The site on this target, a YCII-related domain-containing protein from Micrococcales, offers a binder little to grip. Its loops and helices are rich in proline, glycine, alanine and valine, with a scattering of polar and acidic side chains. A binder has to fit small nonpolar surfaces and find many of its hydrogen-bond partners in exposed backbone.

Target sequence: MSDDGRPSNLTSPDERTTSPTTDRYDESEDDMPEDDLPETVWFALQHSRGPTVPAGTAVADDPGIAEHYAFLRRRLAAGQLVAAGPLADEPGAGLTVLAVDTLDEAERLATRDDQSVVAGVLTVRVRPWRVVLRGSAR

Starting nanobody (VHH): QVQLVESGGGLVQAGGSLRLSCAASGIEVSFVNMAWYRQDPGKQRALVARIMTSGSIYYDDSVKGRFTISRDNAKNTVHLQMNSLKPEDTAVYYCNAYSSSDRKAYWGQGTQVTVSS

Structure prediction before any mutation:
């Protein structure tokens, strides 16, 4: 099974065929052995304090933050959540990583399904993240 | 330019009612999320009620069953009907508009509500 963002210590040995002989005029795609990494793209959702949270009010104290946790639970139940949590160095900041198929789907989920974002309690920036290396840290 | 102007605050005895109004210009209330916040002296603003463009409504637990937020699209106005008022409802009330498409929030100047015992 390919690396669809399941949270596991999957160490599947992906074998790449090496071409034994090449013609000189060929544009050789198989000359890129170092960059034959899996085409896993996850989507990083970077959250920050939204503009409807008054200055001096903690985002965690706004009742709309409950909608953000509801959003995360839906992504977890759908098997789409790789990881999520607050960024410890900035109040109100958070990071969520989704395993979904397209940027459009990630954008839709992040901006239309997350009612904390719709309400302006959080803002979100959705970034495609090419997963070049995946460790097995606990 | 967007303006939100609150009205309808004042002094009322406990058990009474007030109707707050927020007249909007430069923005259409039907296309944005509208809300009422309150601020106590020395404290931060707190959400009282919010009506989303979808029609979904949130109320703080302390006001459920007593307060009603509504939108009048024809008059481009949002209201907060405040019934069974209590002294602890005393605060400055602010109208808020949030455009999720523009990711921009707008605030009114506030209107004082005072509930006497």

Residues are numbered sequentially along each chain, without an antibody numbering scheme. All structures and effects on binding come from a model's assessment of the interface, and none is measured.

At the start, the nanobody's Asn33, Tyr37 and Arg103 hydrogen-bond to the backbone of the target's Val118, Thr52 and Val124, respectively. Tyr98 in CDR3 lies across target Pro51, Thr52 and Val118 to Gly120, while CDR2 and the framework cover Pro63 and neighboring surfaces. Each mutant is built on and compared with the parent, the best design up to that point.

## Mutant 1: R103N

R103N, in CDR3, is predicted to be deleterious. Arg103 hydrogen-bonds to the backbone of target Val124, which the shorter asparagine may be unable to reach. The mutant has no reliable pose to confirm this.

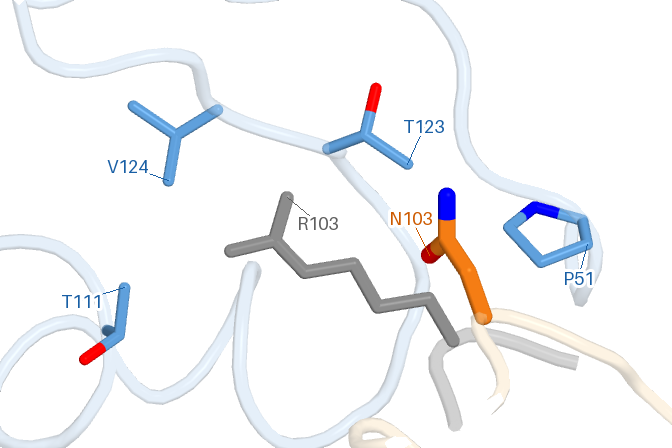
R103N near target Pro51, Thr111, Thr123 and Val124, with the old side chain gray, the new one orange and target residues blue. Dashes in these pictures mark polar contacts in a single prediction; the text goes by what most predictions agree on, which may be fewer bonds.

## Mutant 2: R50G

The calculation disfavors R50G, in CDR2. Arg50 rests against target Ala119, and glycine has no side chain to fill that space. The model can no longer place the nanobody with confidence.

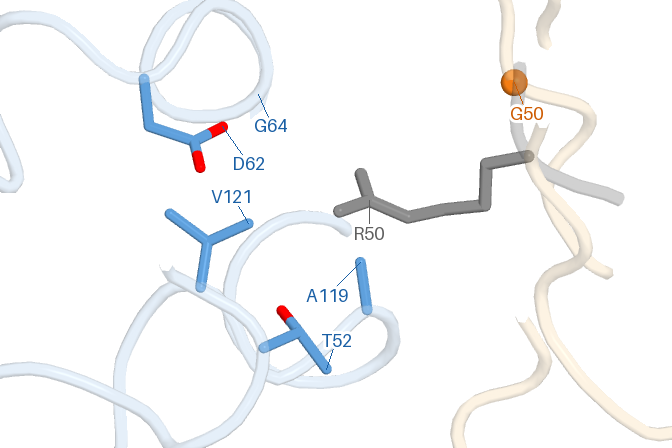
R50G with target Thr52, Asp62, Gly64, Ala119 and Val121.

## Mutant 3: R50E

With R50E, the predicted effect is negative. The arginine's contact with target Ala119 gives way to an uncertain pose. Reversing the charge near the target's Asp62 plausibly introduces repulsion.

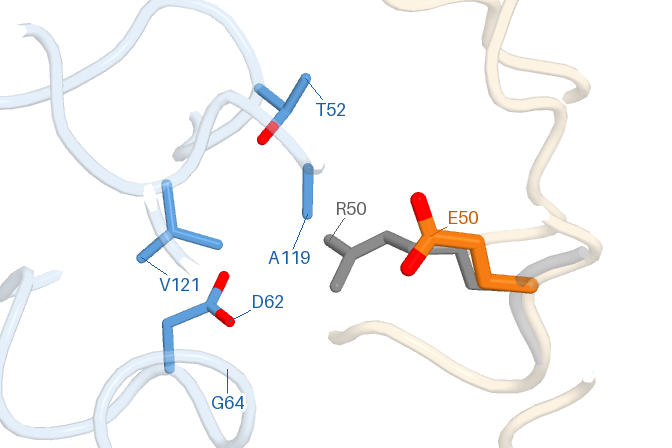
R50E, laid onto the parent's pose, with target Thr52, Asp62, Gly64, Ala119 and Val121.

## Mutant 4: S100Y

S100Y, in CDR3, weakens the modelled interaction. Ser100 sits against target Val118, whereas the tyrosine mutant has no dependable pose. This parent may have trouble accommodating the ring.

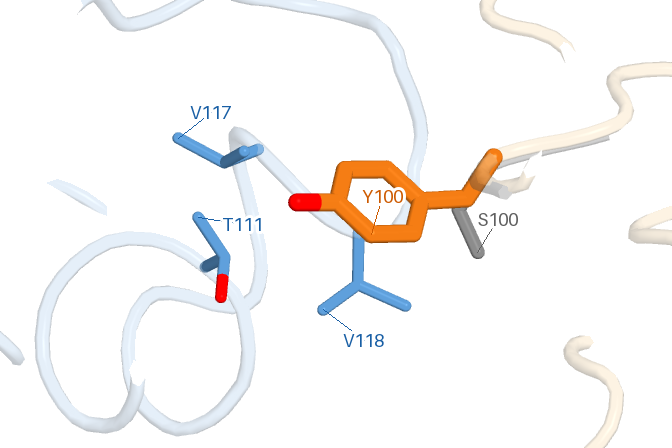
S100Y beside target Thr111, Val117 and Val118.

## Mutant 5: Y58M

Y58M, in CDR2, is predicted to be strongly beneficial. Tyr58 lies on target Pro63, while methionine settles against Gly64. Elsewhere, the nanobody's Arg50 gains a salt bridge to target Asp62, and its Ala105 leaves Pro51. A flexible nonpolar chain probably follows the helix surface better than a rigid ring, which may let the salt bridge form. This mutant becomes the parent.

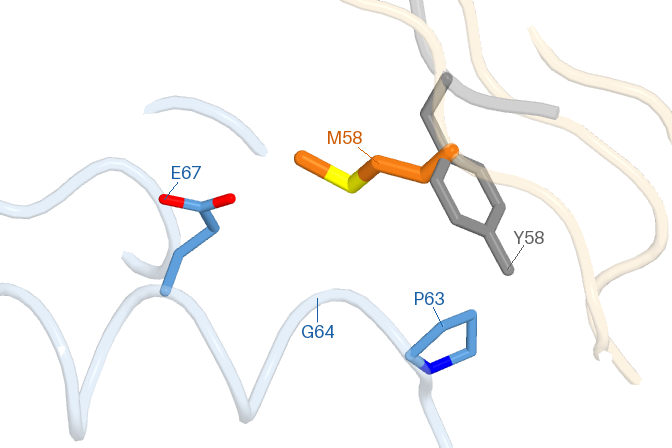
Y58M against target Pro63, Gly64 and Glu67.

## Mutant 6: S100L

S100L is disfavored by the calculation. Leucine touches target Val118 just as serine does, and the nanobody's Ala105 regains its contact with Pro51. The added bulk finds no new partner, but the contacts do not explain the decline.

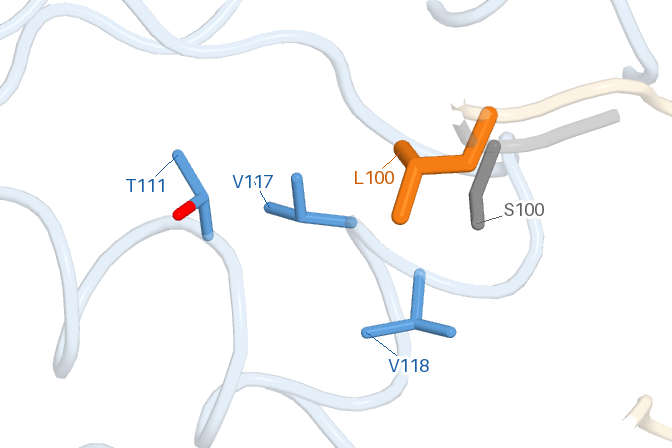
S100L beside target Thr111, Val117 and Val118.

## Mutant 7: N33F and Y98V

Combining N33F in CDR1 with Y98V in CDR3 makes the modelled interaction much weaker. Phenylalanine cannot reproduce Asn33's side-chain hydrogen bonding to the target's Val118 backbone, and valine is probably too small to span target Pro51, Thr52, Ala119 and Gly120 as Tyr98 does. No trustworthy pose emerges, and either mutation could be responsible.

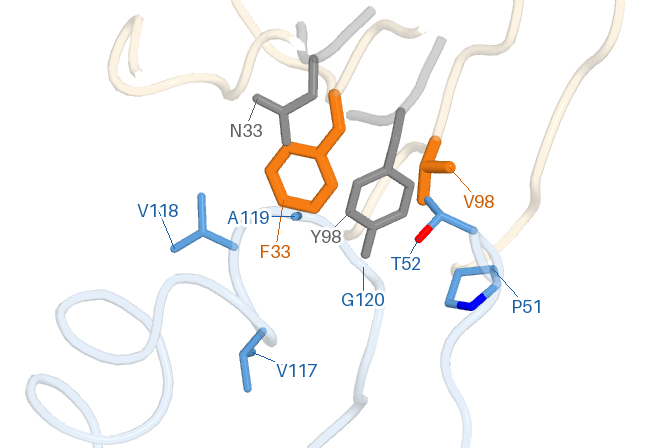
N33F and Y98V with target Pro51, Thr52 and Val117 to Gly120.

## Mutant 8: M58N

The predicted effect of M58N is negative. Methionine fits against target Gly64, but asparagine only grazes Gly64 and Glu67. A short polar group seems a poor substitute for a long nonpolar chain on this helix.

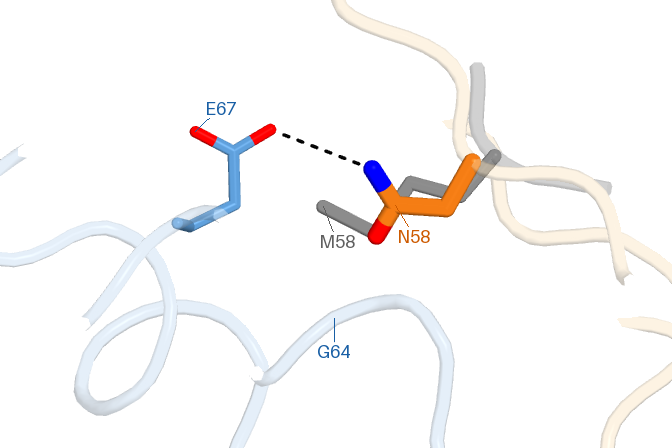
M58N near target Gly64 and Glu67.

## Mutant 9: S56L

S56L, in CDR2, is favored by the calculation. Ser56 has no lasting contact, whereas leucine reaches the target's Glu67 and Gln115. Both have polar tips on hydrocarbon stems, which likely give leucine a surface to lie on. The mutation is carried forward.

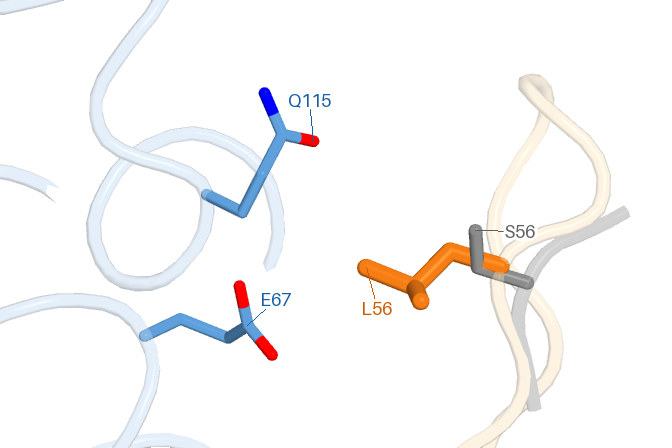
S56L with target Glu67 and Gln115.

## Mutant 10: N33Y and Y98Q

Together, N33Y and Y98Q are predicted to be highly deleterious. They replace the asparagine bonded to target Val118 and the ring covering target Pro51, Thr52 and Val118 to Gly120, and the pose becomes uncertain. As before, position 33 grows and position 98 loses its ring, so the two effects cannot be separated.

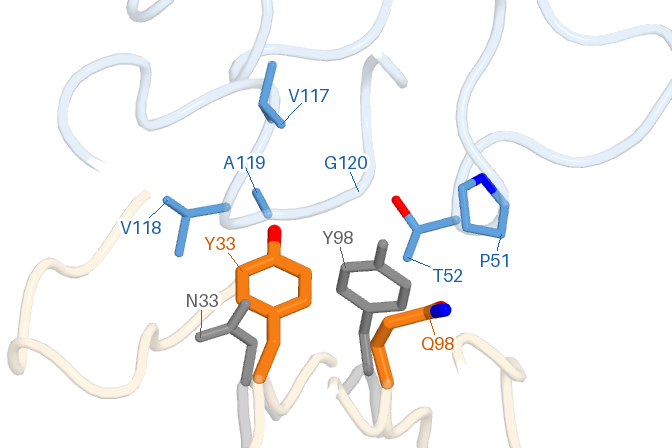
N33Y and Y98Q, laid onto the parent's pose, with target Pro51, Thr52 and Val117 to Gly120.

## Mutant 11: S54N and K104T

The modelled interaction gets stronger with S54N in CDR2 and K104T in CDR3. Neither original residue holds a steady contact, nor does Thr104, but Asn54 hydrogen-bonds to target Gln115. That pairing of amides is the likelier source of the gain, although neither mutation is tested alone. Both enter the parent.

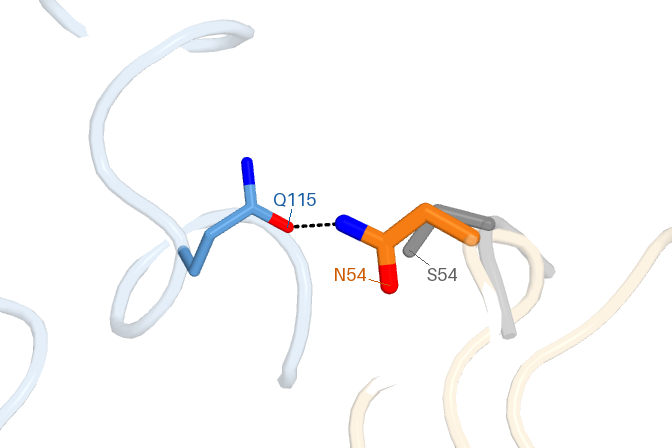
S54N beside target Gln115.

## Mutant 12: A105Q

A105Q, in CDR3, has a positive predicted effect. Ala105 makes no consistent contact in this parent. Glutamine hydrogen-bonds to the backbone of target Pro51 and rests on Thr52, apparently because it is long enough to bring an amide to the loop. It is kept.

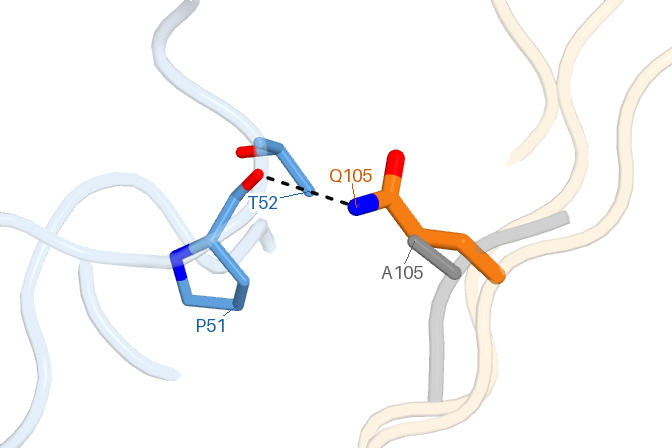
A105Q with target Pro51 and Thr52.

## Mutant 13: Y59A

Y59A, in CDR2, is predicted to be neutral. Tyrosine and alanine both merely brush target Pro63. The nanobody's Arg50 trades its Ala119 contact for hydrogen bonds to target Thr52, and Met58 picks up target Gln115, with no net benefit. The parent retains Tyr59.

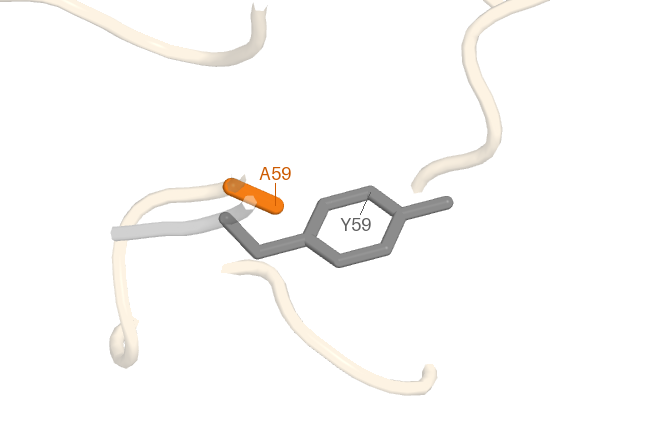
Y59A, with no target residue close enough to be drawn.

## Mutant 14: F31K

F31K, in CDR1, leaves the modelled interaction essentially unchanged. Neither side chain holds on to the target, which probably explains why so different a residue is tolerated. Phe31 stays.

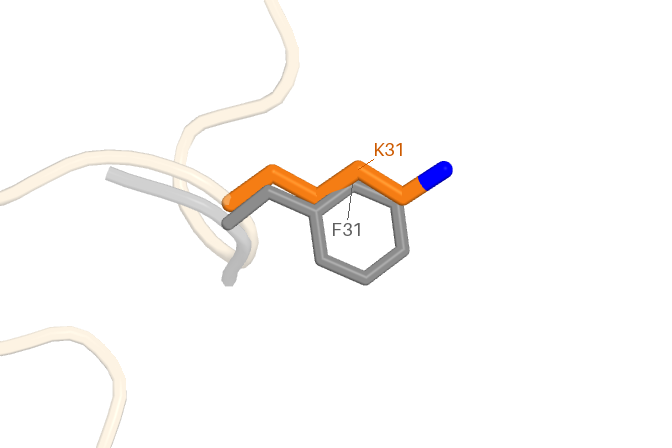
F31K, with no target residue near enough to appear.

## Mutant 15: S100Y

On the current parent, the predicted effect of S100Y is neutral. Tyrosine extends serine's contact with target Val118 to Thr111 and Val117, yet the wider coverage brings no advantage, and Ser100 remains. The same mutation is disfavored on the starting design, so its cost appears to depend on the rest of the interface.

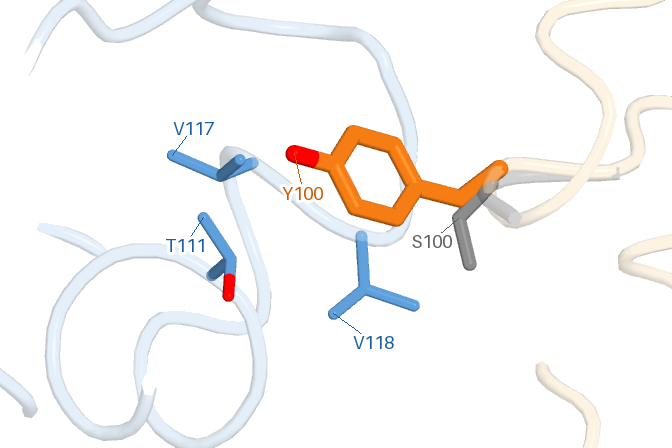
S100Y beside target Thr111, Val117 and Val118.

## Mutant 16: Q105H

The calculation strongly disfavors Q105H. Histidine preserves the hydrogen bond to the target's Pro51 backbone and the contact with Thr52, and also leans on Pro51, while the nanobody's Arg50 loses target Ala119. The rigid ring may shift the fit, but these changes hardly account for so large a decline.

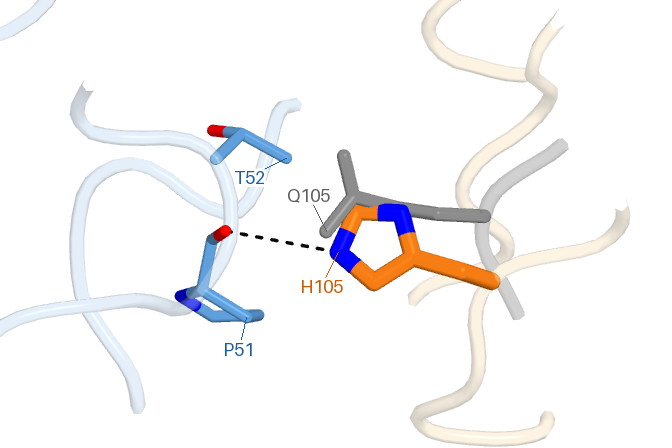
Q105H with target Pro51 and Thr52.

## Mutant 17: L56Y

L56Y is predicted to be deleterious. Tyrosine lies against the same target residues as leucine, Glu67 and Gln115, so the contacts offer no explanation. A medium-sized aliphatic group may simply fit between them better than a ring.

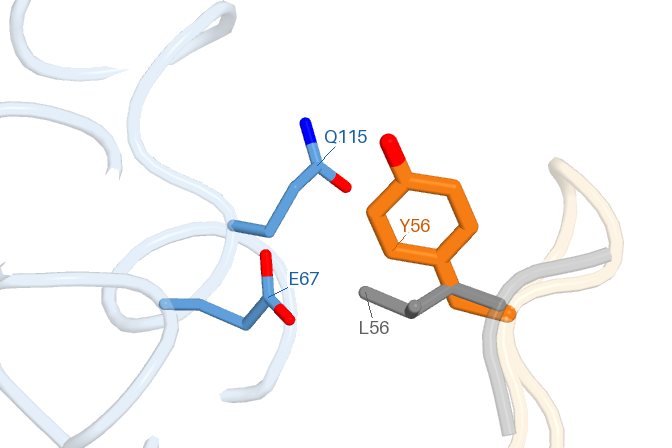
L56Y with target Glu67 and Gln115.

## Mutant 18: R50Q

With R50Q, the modelled interaction gets far weaker. Arg50 forms a salt bridge with target Asp62 and rests on Ala119; glutamine loses the bridge and scarcely reaches Ala119. The nanobody's Met58 also loses the contact it has by now made with target Pro63. Together with the glycine and glutamate mutants, this suggests that arginine's reach and positive charge suit the position.

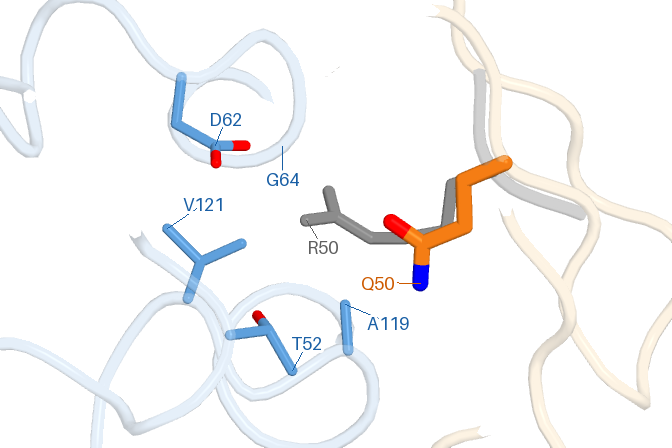
R50Q with target Thr52, Asp62, Gly64, Ala119 and Val121.

## What this target wants from a binder

The best design is mutant 12, which carries S54N, L56 from S56L, Y58M, K104T and A105Q. Its interface is modelled with confidence and is predicted to be much better than the starting one.

Final sequence: QVQLVESGGGLVQAGGSLRLSCAASGIEVSFVNMAWYRQDPGKQRALVARIMTNGLIMYDDSVKGRFTISRDNAKNTVHLQMNSLKPEDTAVYYCNAYSSSDRTQYWGQGTQVTVSS

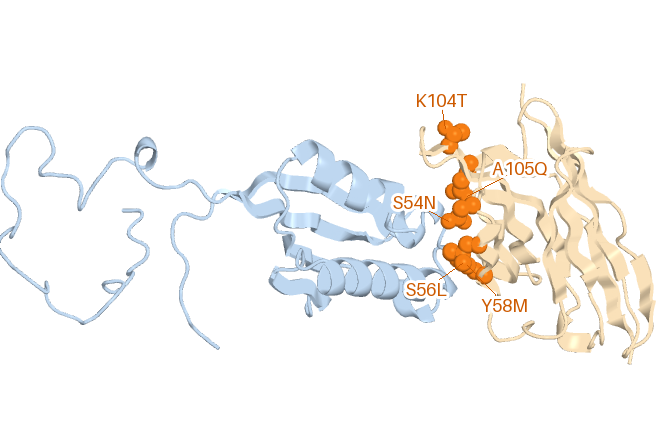
The final complex, with the target pale blue, the nanobody pale orange and side chains that differ from the start as orange spheres.

In CDR2, the predictions favor arginine at 50, facing target Asp62 and Ala119, and aliphatic side chains on the helices: methionine at 58 for Pro63 and Gly64, and leucine at 56 for Glu67 and Gln115. They also favor amides placed to hydrogen-bond, namely Gln105 to the target's Pro51 backbone and probably Asn54 to its Gln115.

The nanobody's Asn33 and Tyr98 are worth preserving, though they are only tested as a pair. Its Tyr37, Gln44, Leu47 and Met52 also contact the target but are untested. Arg103 is preferred to asparagine on the starting design, although its hydrogen bond is absent from the final model. Positions 31 and 59 each tolerate a very different residue.

The predictions argue against shortening or removing the charge at nanobody position 50, a short polar residue at 58, and rings at 56, 58 or 105. Extra bulk at 100 is neutral at best. On this surface, the modelled gains come with side chains that fit closely or reach a specific partner, and size alone does not deliver them.